# Side-chain variants of a nanobody against a bacterial GIY-YIG domain-containing protein

The starting design is a nanobody (VHH) that sits against a bacterial GIY-YIG domain-containing protein, using all three complementarity-determining regions (CDRs) and part of its framework. Every verdict on binding, like every structure here, comes from computation rather than measurement.

Target: MERGGWTYIMTNKPRGVLYIGVTAHLAARVAQHREGLGSAFCRRYNLQRLVLAEPHSSIEEAIAREKALKAWKRAWKVALIEKVNPCWHDLADDIGLAS

Starting design: QVQLQESGGGLVQPGGSLRLSCAASGFTISSSIMSWVRQAPGEGREWVSTIFVSTGVTYYADSVEGRFTIARDNVKNTLYLLMDSLKSDDTAVYYCARYVFSVDRGAKIYWGQGTQVTVSS

A model of the two together, with the target as the first chain:
């Protein structure tokens, strides 16, 4: 379980620009994104909202999920987010990164 | 001190239902991220479900989605796992877990003692 992983999605606003990532250390990684240190893409589009955070039993499962999601059409990614987080809540508050 | 106490496990036939409870003390679940994790004999721990309690956002492992429901009662400070359409593959000890995230050190996980669920004909 300490070897688990997270597949996550960052955005700038509801139905905005989406960035899909994977990490073993969710809070640290999201903090990096919000400081502009996580990805040039996220910095370019100011992607600071964590709108999806799927836990997985292993990092390998999380990576496989990330790869699958990156191949999905945008409409399918939006539908996934809205299924589990219909109000597009910023989940960063729940992981100790209150804004 | 943080404590998690699971209950509600037992022996059930395939297709049956159970409700697991996790009574929490030493913290308030209403602002927590909580999970159910299971372990079959001789195997590693398998994540089952997670709830971000403050927002109500929930996630399920593919193996249980559509059959299990994670729920909470903030007044009783108790997490639940509602298990329907049980199969023999669901036989395991079920643990309640609380995630406490730190930017510097990742997540610390607090575990309960577990409750046994056995599904057999």
């Amino acid at each position: 379980m300490e070897r688990g992983g997270w597949t996550y999605i960052m955005t700038n606003k509801p139905r905005g620009v989406l960035y899909i990532g994977v990490t073993a250390h969710l809070a640290a990684r999201v903090a990096q994104h919000r400081e502009g240190l996580g990805s040039a893409f996220c910095r370019r589009y100011n992607l600071q909202r964590l709108v999806l955070a799927e836990p997985h039993s292993s990092i390998e499962e999380a990576i496989a999920r990330e790869k699958a999601l990156k191949a999905w059409k945008r409409a399918w990614k939006v539908a996934l987010i809205e299924k589990v987080n219909p109000c597009w809540h910023d989940l960063a508050d729940d992981i100790g990164l209150a804004s | 001190q943080v404590q998690l106490q699971e209950s509600g496990g037992g022996l059930v036939q395939p297709g049956g239902s159970l409700r697991l409870s996790c009574a929490a003390s030493g913290f308030t679940i209403s602002s927590s991220i909580m999970s159910w994790v299971r372990q079959a004999p001789g195997e590693g721990r398998e994540w089952v479900s997670t709830i971000f309690v403050s927002t109500g956002v929930t996630y399920y492992a593919d193996s249980v989605e559509g059959r299990f429901t994670i729920a909470r009662d903030n007044v009783k400070n108790t997490l639940y796992l509602l298990m329907d359409s049980l199969k023999s593959d669901d036989t395991a000890v079920y643990y309640c877990a609380r995630y406490v995230f730190s930017v510097d050190r990742g997540a610390k996980i607090y575990w309960g003692q577990g409750t046994q669920v056995t599904v057999s004909s």

Numbering is sequential along each chain and follows no antibody scheme. All mutations are in the binder.

CDR2 lies across a target strand and its surroundings. Its Phe52 rests on target Ala53, Leu91 and Asp94, while its Tyr59 hydrogen-bonds to the Ala53 backbone. In CDR3, Phe101 meets target Trp6, Leu26, Ala27 and Ile95. From the framework, Trp47 covers target Pro55 and Glu65 pairs with target Lys83.

Each trial modifies the reference, the best design so far, and is compared with it.

## Trial 1: p.Ile33Gln and p.Val103Asn

Ile33 in CDR1 touches target Asp94 and Ile95, and Val103 in CDR3 touches target Ala31. Replacing both with amides is predicted to be severely damaging. No reliable pose emerges. Losing nonpolar contact with the target's helices may be the cost, but neither mutation can be blamed alone.

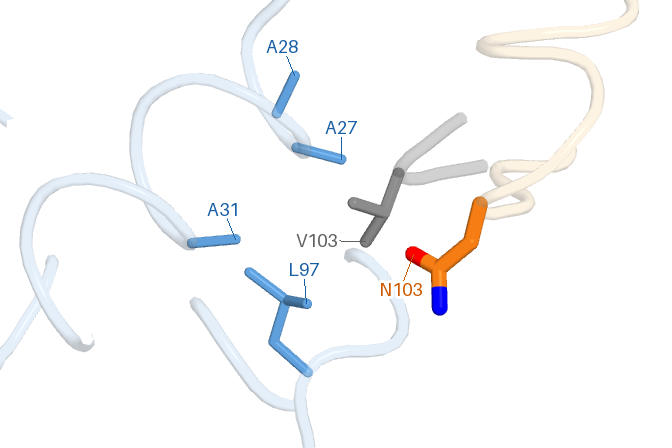
The p.Val103Asn site near target Ala31, with the variant laid onto the earlier pose, the old side chain gray, the new orange and target residues blue. Dashes in these pictures mark polar contacts in a single prediction; the text follows the consensus of the predictions, so the two can differ.

## Trial 2: p.Phe101Ser

The Phe101 ring contacts target Trp6, Leu26, Ala27 and Ile95. Serine is predicted to be tolerated, ranking about level, and the reference stays. Ser101 touches target Ala27 and hydrogen-bonds to its backbone. Binder Ile33 also reaches target Trp6, and binder Thr55 gains a backbone hydrogen bond to target Asp94. These gains may offset the missing ring.

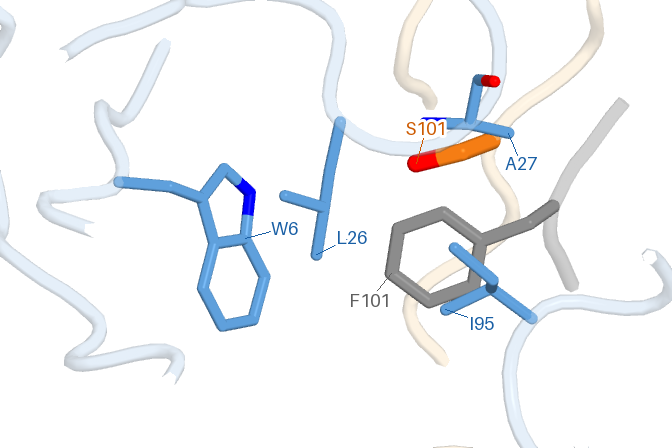
The p.Phe101Ser site with target Trp6, Leu26, Ala27 and Ile95.

## Trial 3: p.Phe52Tyr

This mutation adds a hydroxyl to the ring lying on target Ala53, Leu91 and Asp94. It is predicted to be damaging. The variant cannot be placed with confidence, though one possibility is that the hydroxyl would be buried without a partner.

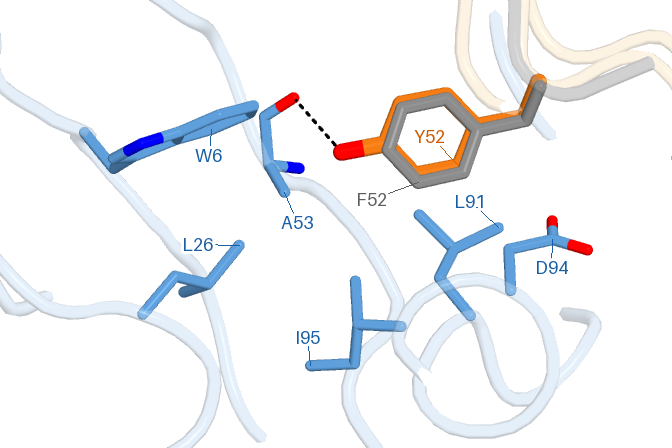
The p.Phe52Tyr site with target Ala53, Leu91 and Asp94.

## Trial 4: p.Val103Phe

Val103, which meets Ala31 on a target helix, becomes a large aromatic residue. The prediction is that this is damaging. The pose is uncertain, but a ring may need more room than the helix surface leaves.

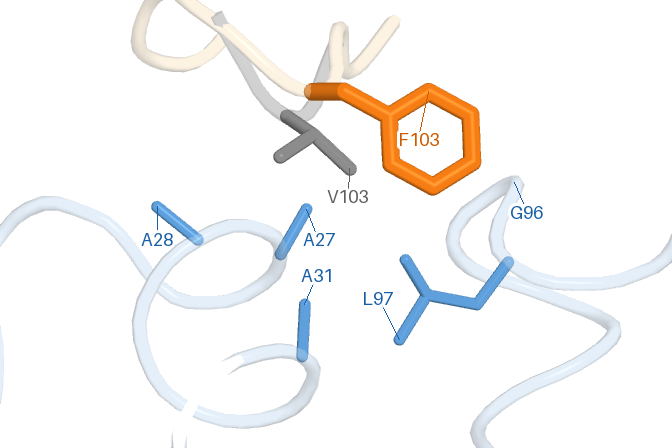
The p.Val103Phe site with target Ala27, Ala28 and Ala31.

## Trial 5: p.Ala107Asp

Ala107 in CDR3 has no consistent contact with the target. Aspartate is predicted to be strongly advantageous, and this variant becomes the reference.

Asp107 hydrogen-bonds to the backbone of target Leu26. Binder Val103 gains target Ala27, while binder Ile33 leaves target Ile95. Leu26 begins a helix, where backbone NH groups lack their usual partners and the helix dipole favors negative charge, so the carboxylate probably caps it.

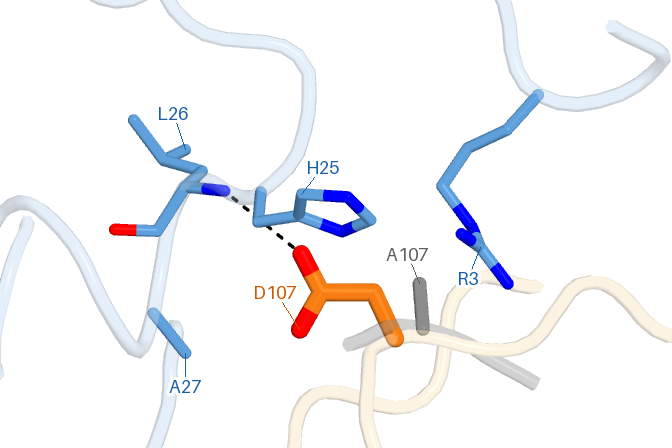
The p.Ala107Asp site with target His25, Leu26 and Ala27.

## Trial 6: p.Asp107Val

Valine replaces the aspartate bonded to the backbone of target Leu26. This is predicted to be damaging, so Asp107 stays. Val107 touches target Arg3, and binder Ile33 regains target Ile95. A hydrocarbon side chain cannot accept a hydrogen bond, and the added packing apparently fails to compensate.

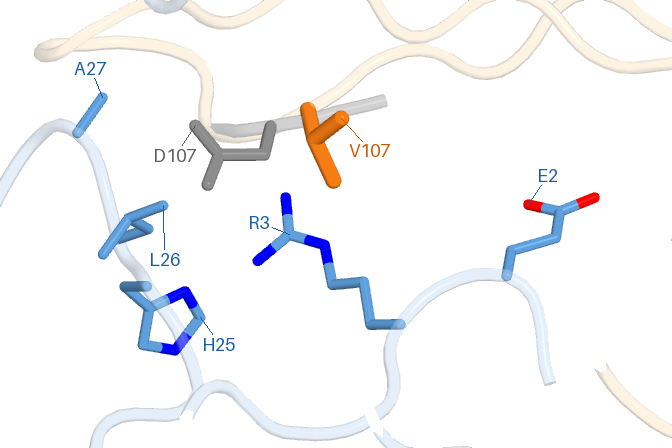
The p.Asp107Val site with target Arg3, His25 and Leu26.

## Trial 7: p.Phe52Asn

In the reference, Phe52 lies against target Leu91 and Asp94. Asparagine here is predicted to be highly damaging. No dependable pose results, but a short polar amide is presumably a poor substitute for a ring covering leucine.

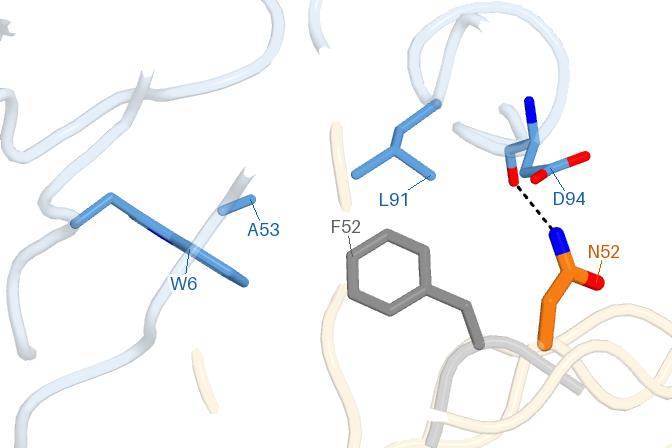
The p.Phe52Asn site with target Leu91 and Asp94.

## Trial 8: p.Phe101Ala and p.Asp107Ile

Both positions engage target Leu26: Asp107 bonds to its backbone, while Phe101 contacts it along with target Trp6, Ala27 and Ile95. Together the mutations are predicted to be severely damaging. The binder's placement is unresolved. Removing both ring and carboxylate probably loosens CDR3, although their shares cannot be separated.

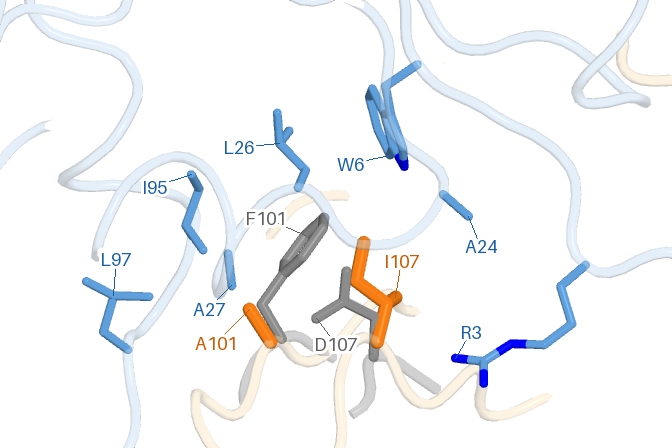
The p.Phe101Ala and p.Asp107Ile sites with target Trp6, Leu26 and Ile95.

## Trial 9: p.Tyr59Arg and p.Asp107Tyr

Tyr59 lies along target Ala53, Glu54 and Val84 and bonds to the Ala53 backbone, while Asp107 bonds to that of target Leu26. The pair is predicted to be strongly damaging.

Arg59 forms a salt bridge with target Glu54 but approaches the like charge of target Arg65. Tyr107 rests on target Glu2 and Trp6. CDR2 gains contacts elsewhere, yet binder Trp47 loses its backbone bond to target Ser57, and binder Val103 leaves its helix. The lost backbone bonds plausibly outweigh the gains.

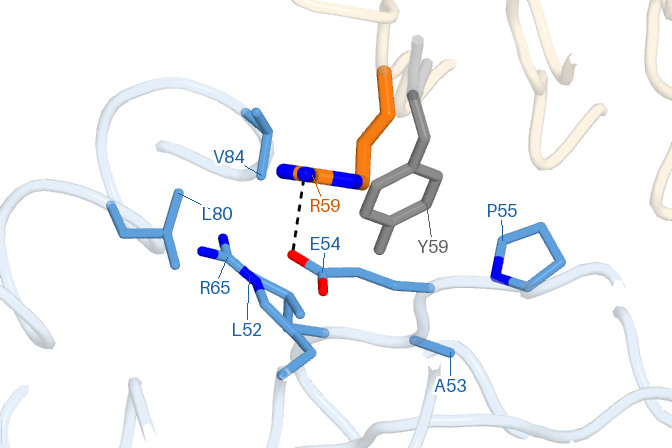
The p.Tyr59Arg site with target Ala53, Glu54, Arg65 and Val84.

## Trial 10: p.Phe52Val

The ring on target Leu91 and Asp94 gives way to a smaller nonpolar group. The change is predicted to be very damaging. Val52 keeps Asp94 but misses Leu91, suggesting that this position needs reach as well as hydrophobicity.

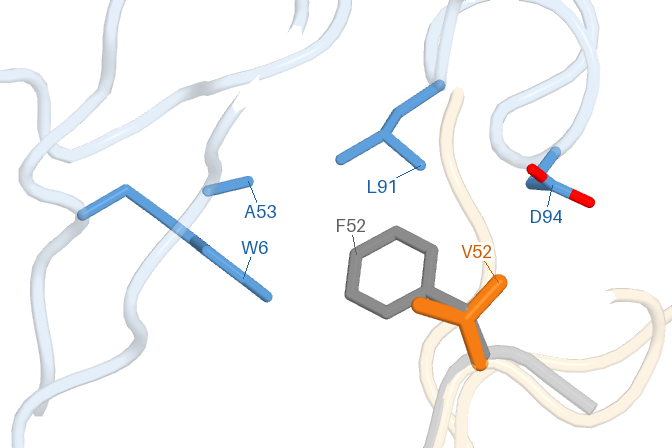
The p.Phe52Val site with target Leu91 and Asp94.

## Trial 11: p.Phe101Leu

Phe101 still spans target Trp6, Leu26, Ala27 and Ile95. Leucine is predicted to be damaging. It retains only Leu26 and Ile95, and binder Ile33 loses target Asp94. Unlike the serine tolerated in the starting design, leucine sheds contacts without adding a hydrogen bond. That may explain the difference, though the reference has also changed.

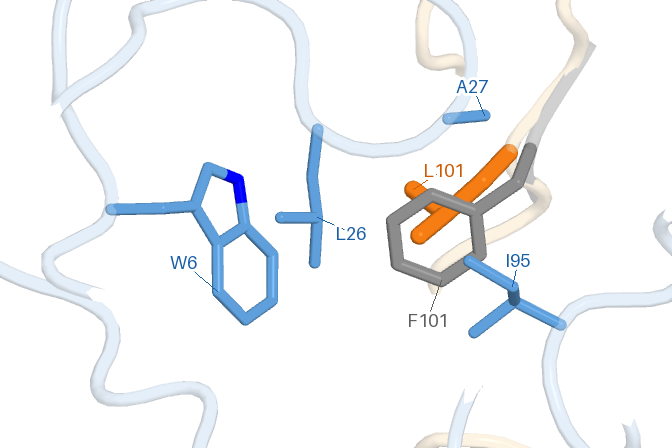
The p.Phe101Leu site with target Trp6, Leu26, Ala27 and Ile95.

## Trial 12: p.Ser54Arg and p.Thr58Ile

In CDR2, Ser54 hydrogen-bonds to target Asp94, and Thr58 grazes target Val84. The combination is predicted to be advantageous, and both mutations enter the reference.

Arg54 forms salt bridges with target Asp93 and Asp94, whereas Ile58 remains marginal. A long cationic side chain suits these adjacent acids and is the likelier explanation, but neither mutation is tested alone.

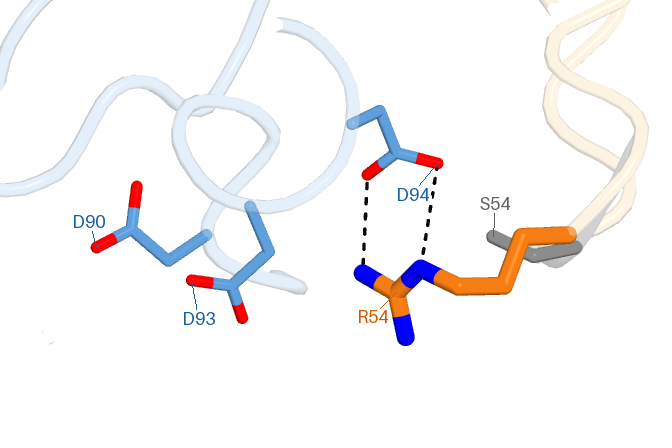
The p.Ser54Arg site with target Asp90, Asp93 and Asp94.

## Trial 13: p.Tyr99Asn

Tyr99 in CDR3 leans on target Trp6. The smaller asparagine is predicted to be advantageous and is carried forward. Asn99 only brushes Trp6, and binder Phe101 loses target Ala27. The contacts do not explain this improvement.

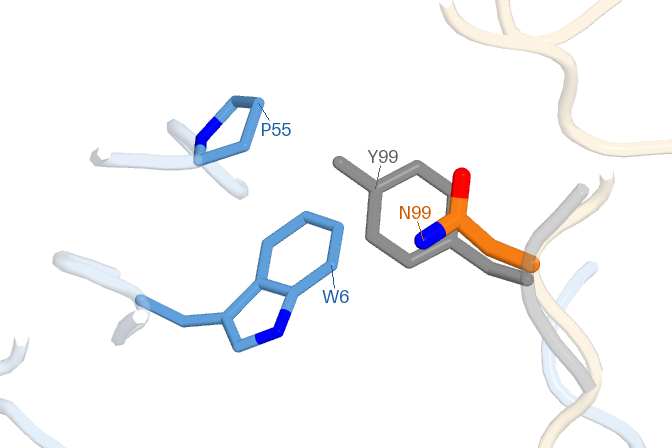
The p.Tyr99Asn site with target Trp6 and Pro55.

## Trial 14: p.Thr55Ser

Thr55 in CDR2 touches His89 in a target loop. Removing its methyl group is predicted to be tolerated, with no clear change, so the reference keeps threonine.

Ser55 retains His89 and hydrogen-bonds to target Asp94 through both backbone and side chain. Binder Ile33 and Phe52 gain target Ile95 and Trp6 respectively, but binder Arg54 loses its salt bridges. Gains and losses seem to cancel.

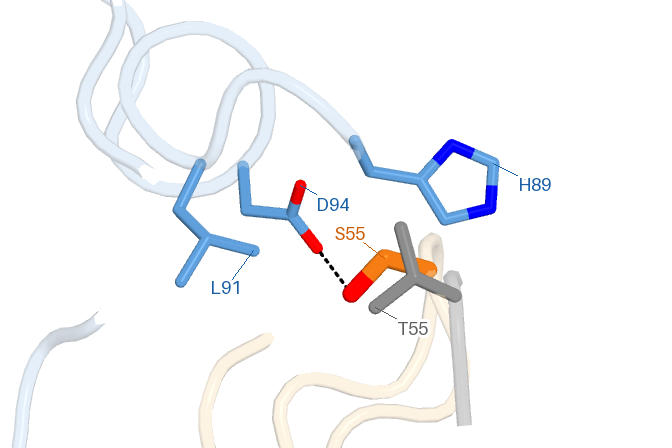
The p.Thr55Ser site with target His89, Leu91 and Asp94.

## Trial 15: p.Phe101Tyr and p.Asp107Leu

Phe101 now contacts target Trp6, Leu26 and Ile95, while Asp107 touches target His25 and bonds to the Leu26 backbone. Changing both is predicted to be severely damaging.

Tyr101 loses Leu26, and Leu107 finds no lasting partner. Binder Arg54 gains a bond to the backbone of target Asp90, and binder Val103 reaches target Leu97. These apparently cannot make up for releasing the start of the helix, to which either mutation may contribute.

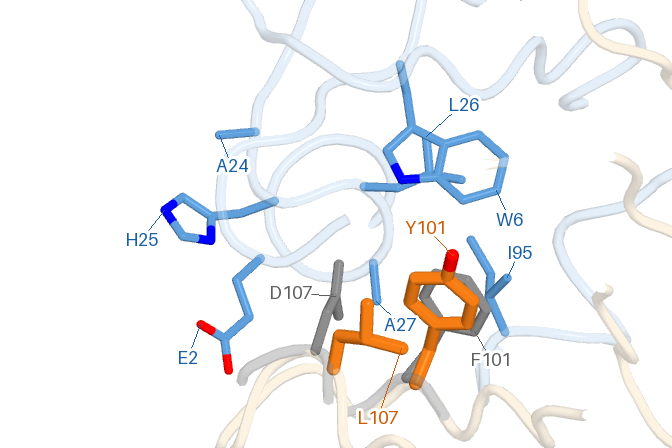
The p.Phe101Tyr and p.Asp107Leu sites with target Trp6, His25, Leu26 and Ile95.

## Trial 16: p.Val57His

Val57 in CDR2 nestles among target Val84, Asn85 and Leu91. Histidine is predicted to be highly damaging. It touches the same residues, so contacts alone give no explanation. A larger, more polar ring may fit this mostly nonpolar spot poorly.

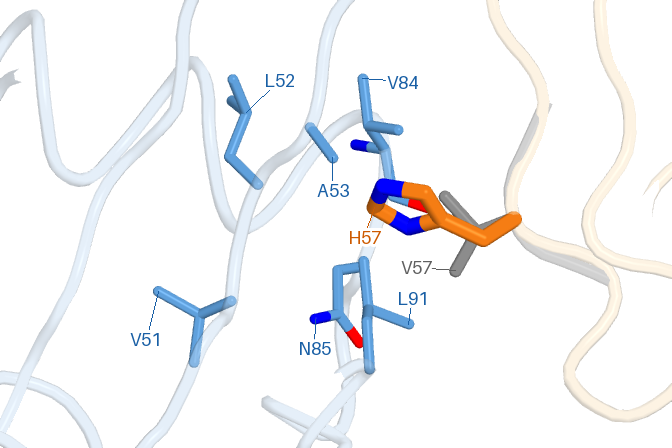
The p.Val57His site with target Val84, Asn85 and Leu91.

## Trial 17: p.Tyr59Arg

Tyr59 covers the target strand from Leu52 to Pro55, touches target Val84 and bonds to the Ala53 backbone. On its own, arginine is predicted to be damaging.

Arg59 keeps Val84 and again pairs with target Glu54 close to target Arg65, while binder Val57 loses Val84. The salt bridge probably cannot repay the lost backbone bond, reduced packing and nearby repulsion.

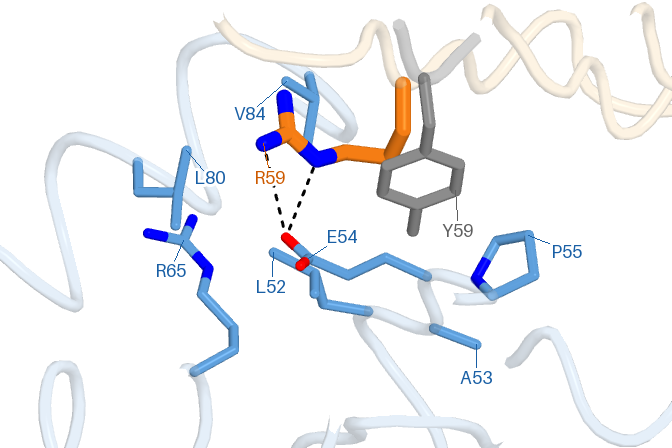
The p.Tyr59Arg site with target Ala53, Glu54, Pro55 and Arg65.

## The design with p.Ser54Arg, p.Thr58Ile, p.Tyr99Asn and p.Ala107Asp

The best design overall is the reference from trial 13. It ranks far above the start in predicted binding, and its interface is modelled with confidence.

Final design: QVQLQESGGGLVQPGGSLRLSCAASGFTISSSIMSWVRQAPGEGREWVSTIFVRTGVIYYADSVEGRFTIARDNVKNTLYLLMDSLKSDDTAVYYCARNVFSVDRGDKIYWGQGTQVTVSS

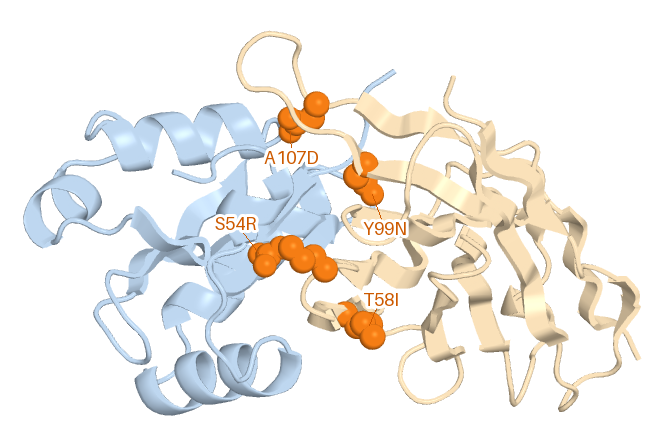
The whole final complex, with the target pale blue, the binder pale orange and side chains that differ from the start as orange spheres.

## What this target wants from a binder

The predictions favor a nonpolar CDR2 core, with Phe52 and a compact Val57 around target Leu91, and Tyr59 lying along the target strand and bonded to its backbone. In CDR3 they favor Asp107, whose carboxylate can accept a hydrogen bond from target Leu26. Framework Trp47 and Glu65 keep their contacts in the final design but are untested.

At the edge, the predictions favor Arg54 facing target Asp93 and Asp94, tested only alongside binder Ile58. They also prefer asparagine to tyrosine at binder position 99. Serine is tolerated at 55 and, in the starting design, at 101.

The predictions argue against shrinking or hydroxylating binder Phe52, and against histidine at 57, arginine at 59, leucine at 101 and phenylalanine at 103. Every variant that trades Asp107 for a nonpolar or aromatic side chain is also predicted to bind less well.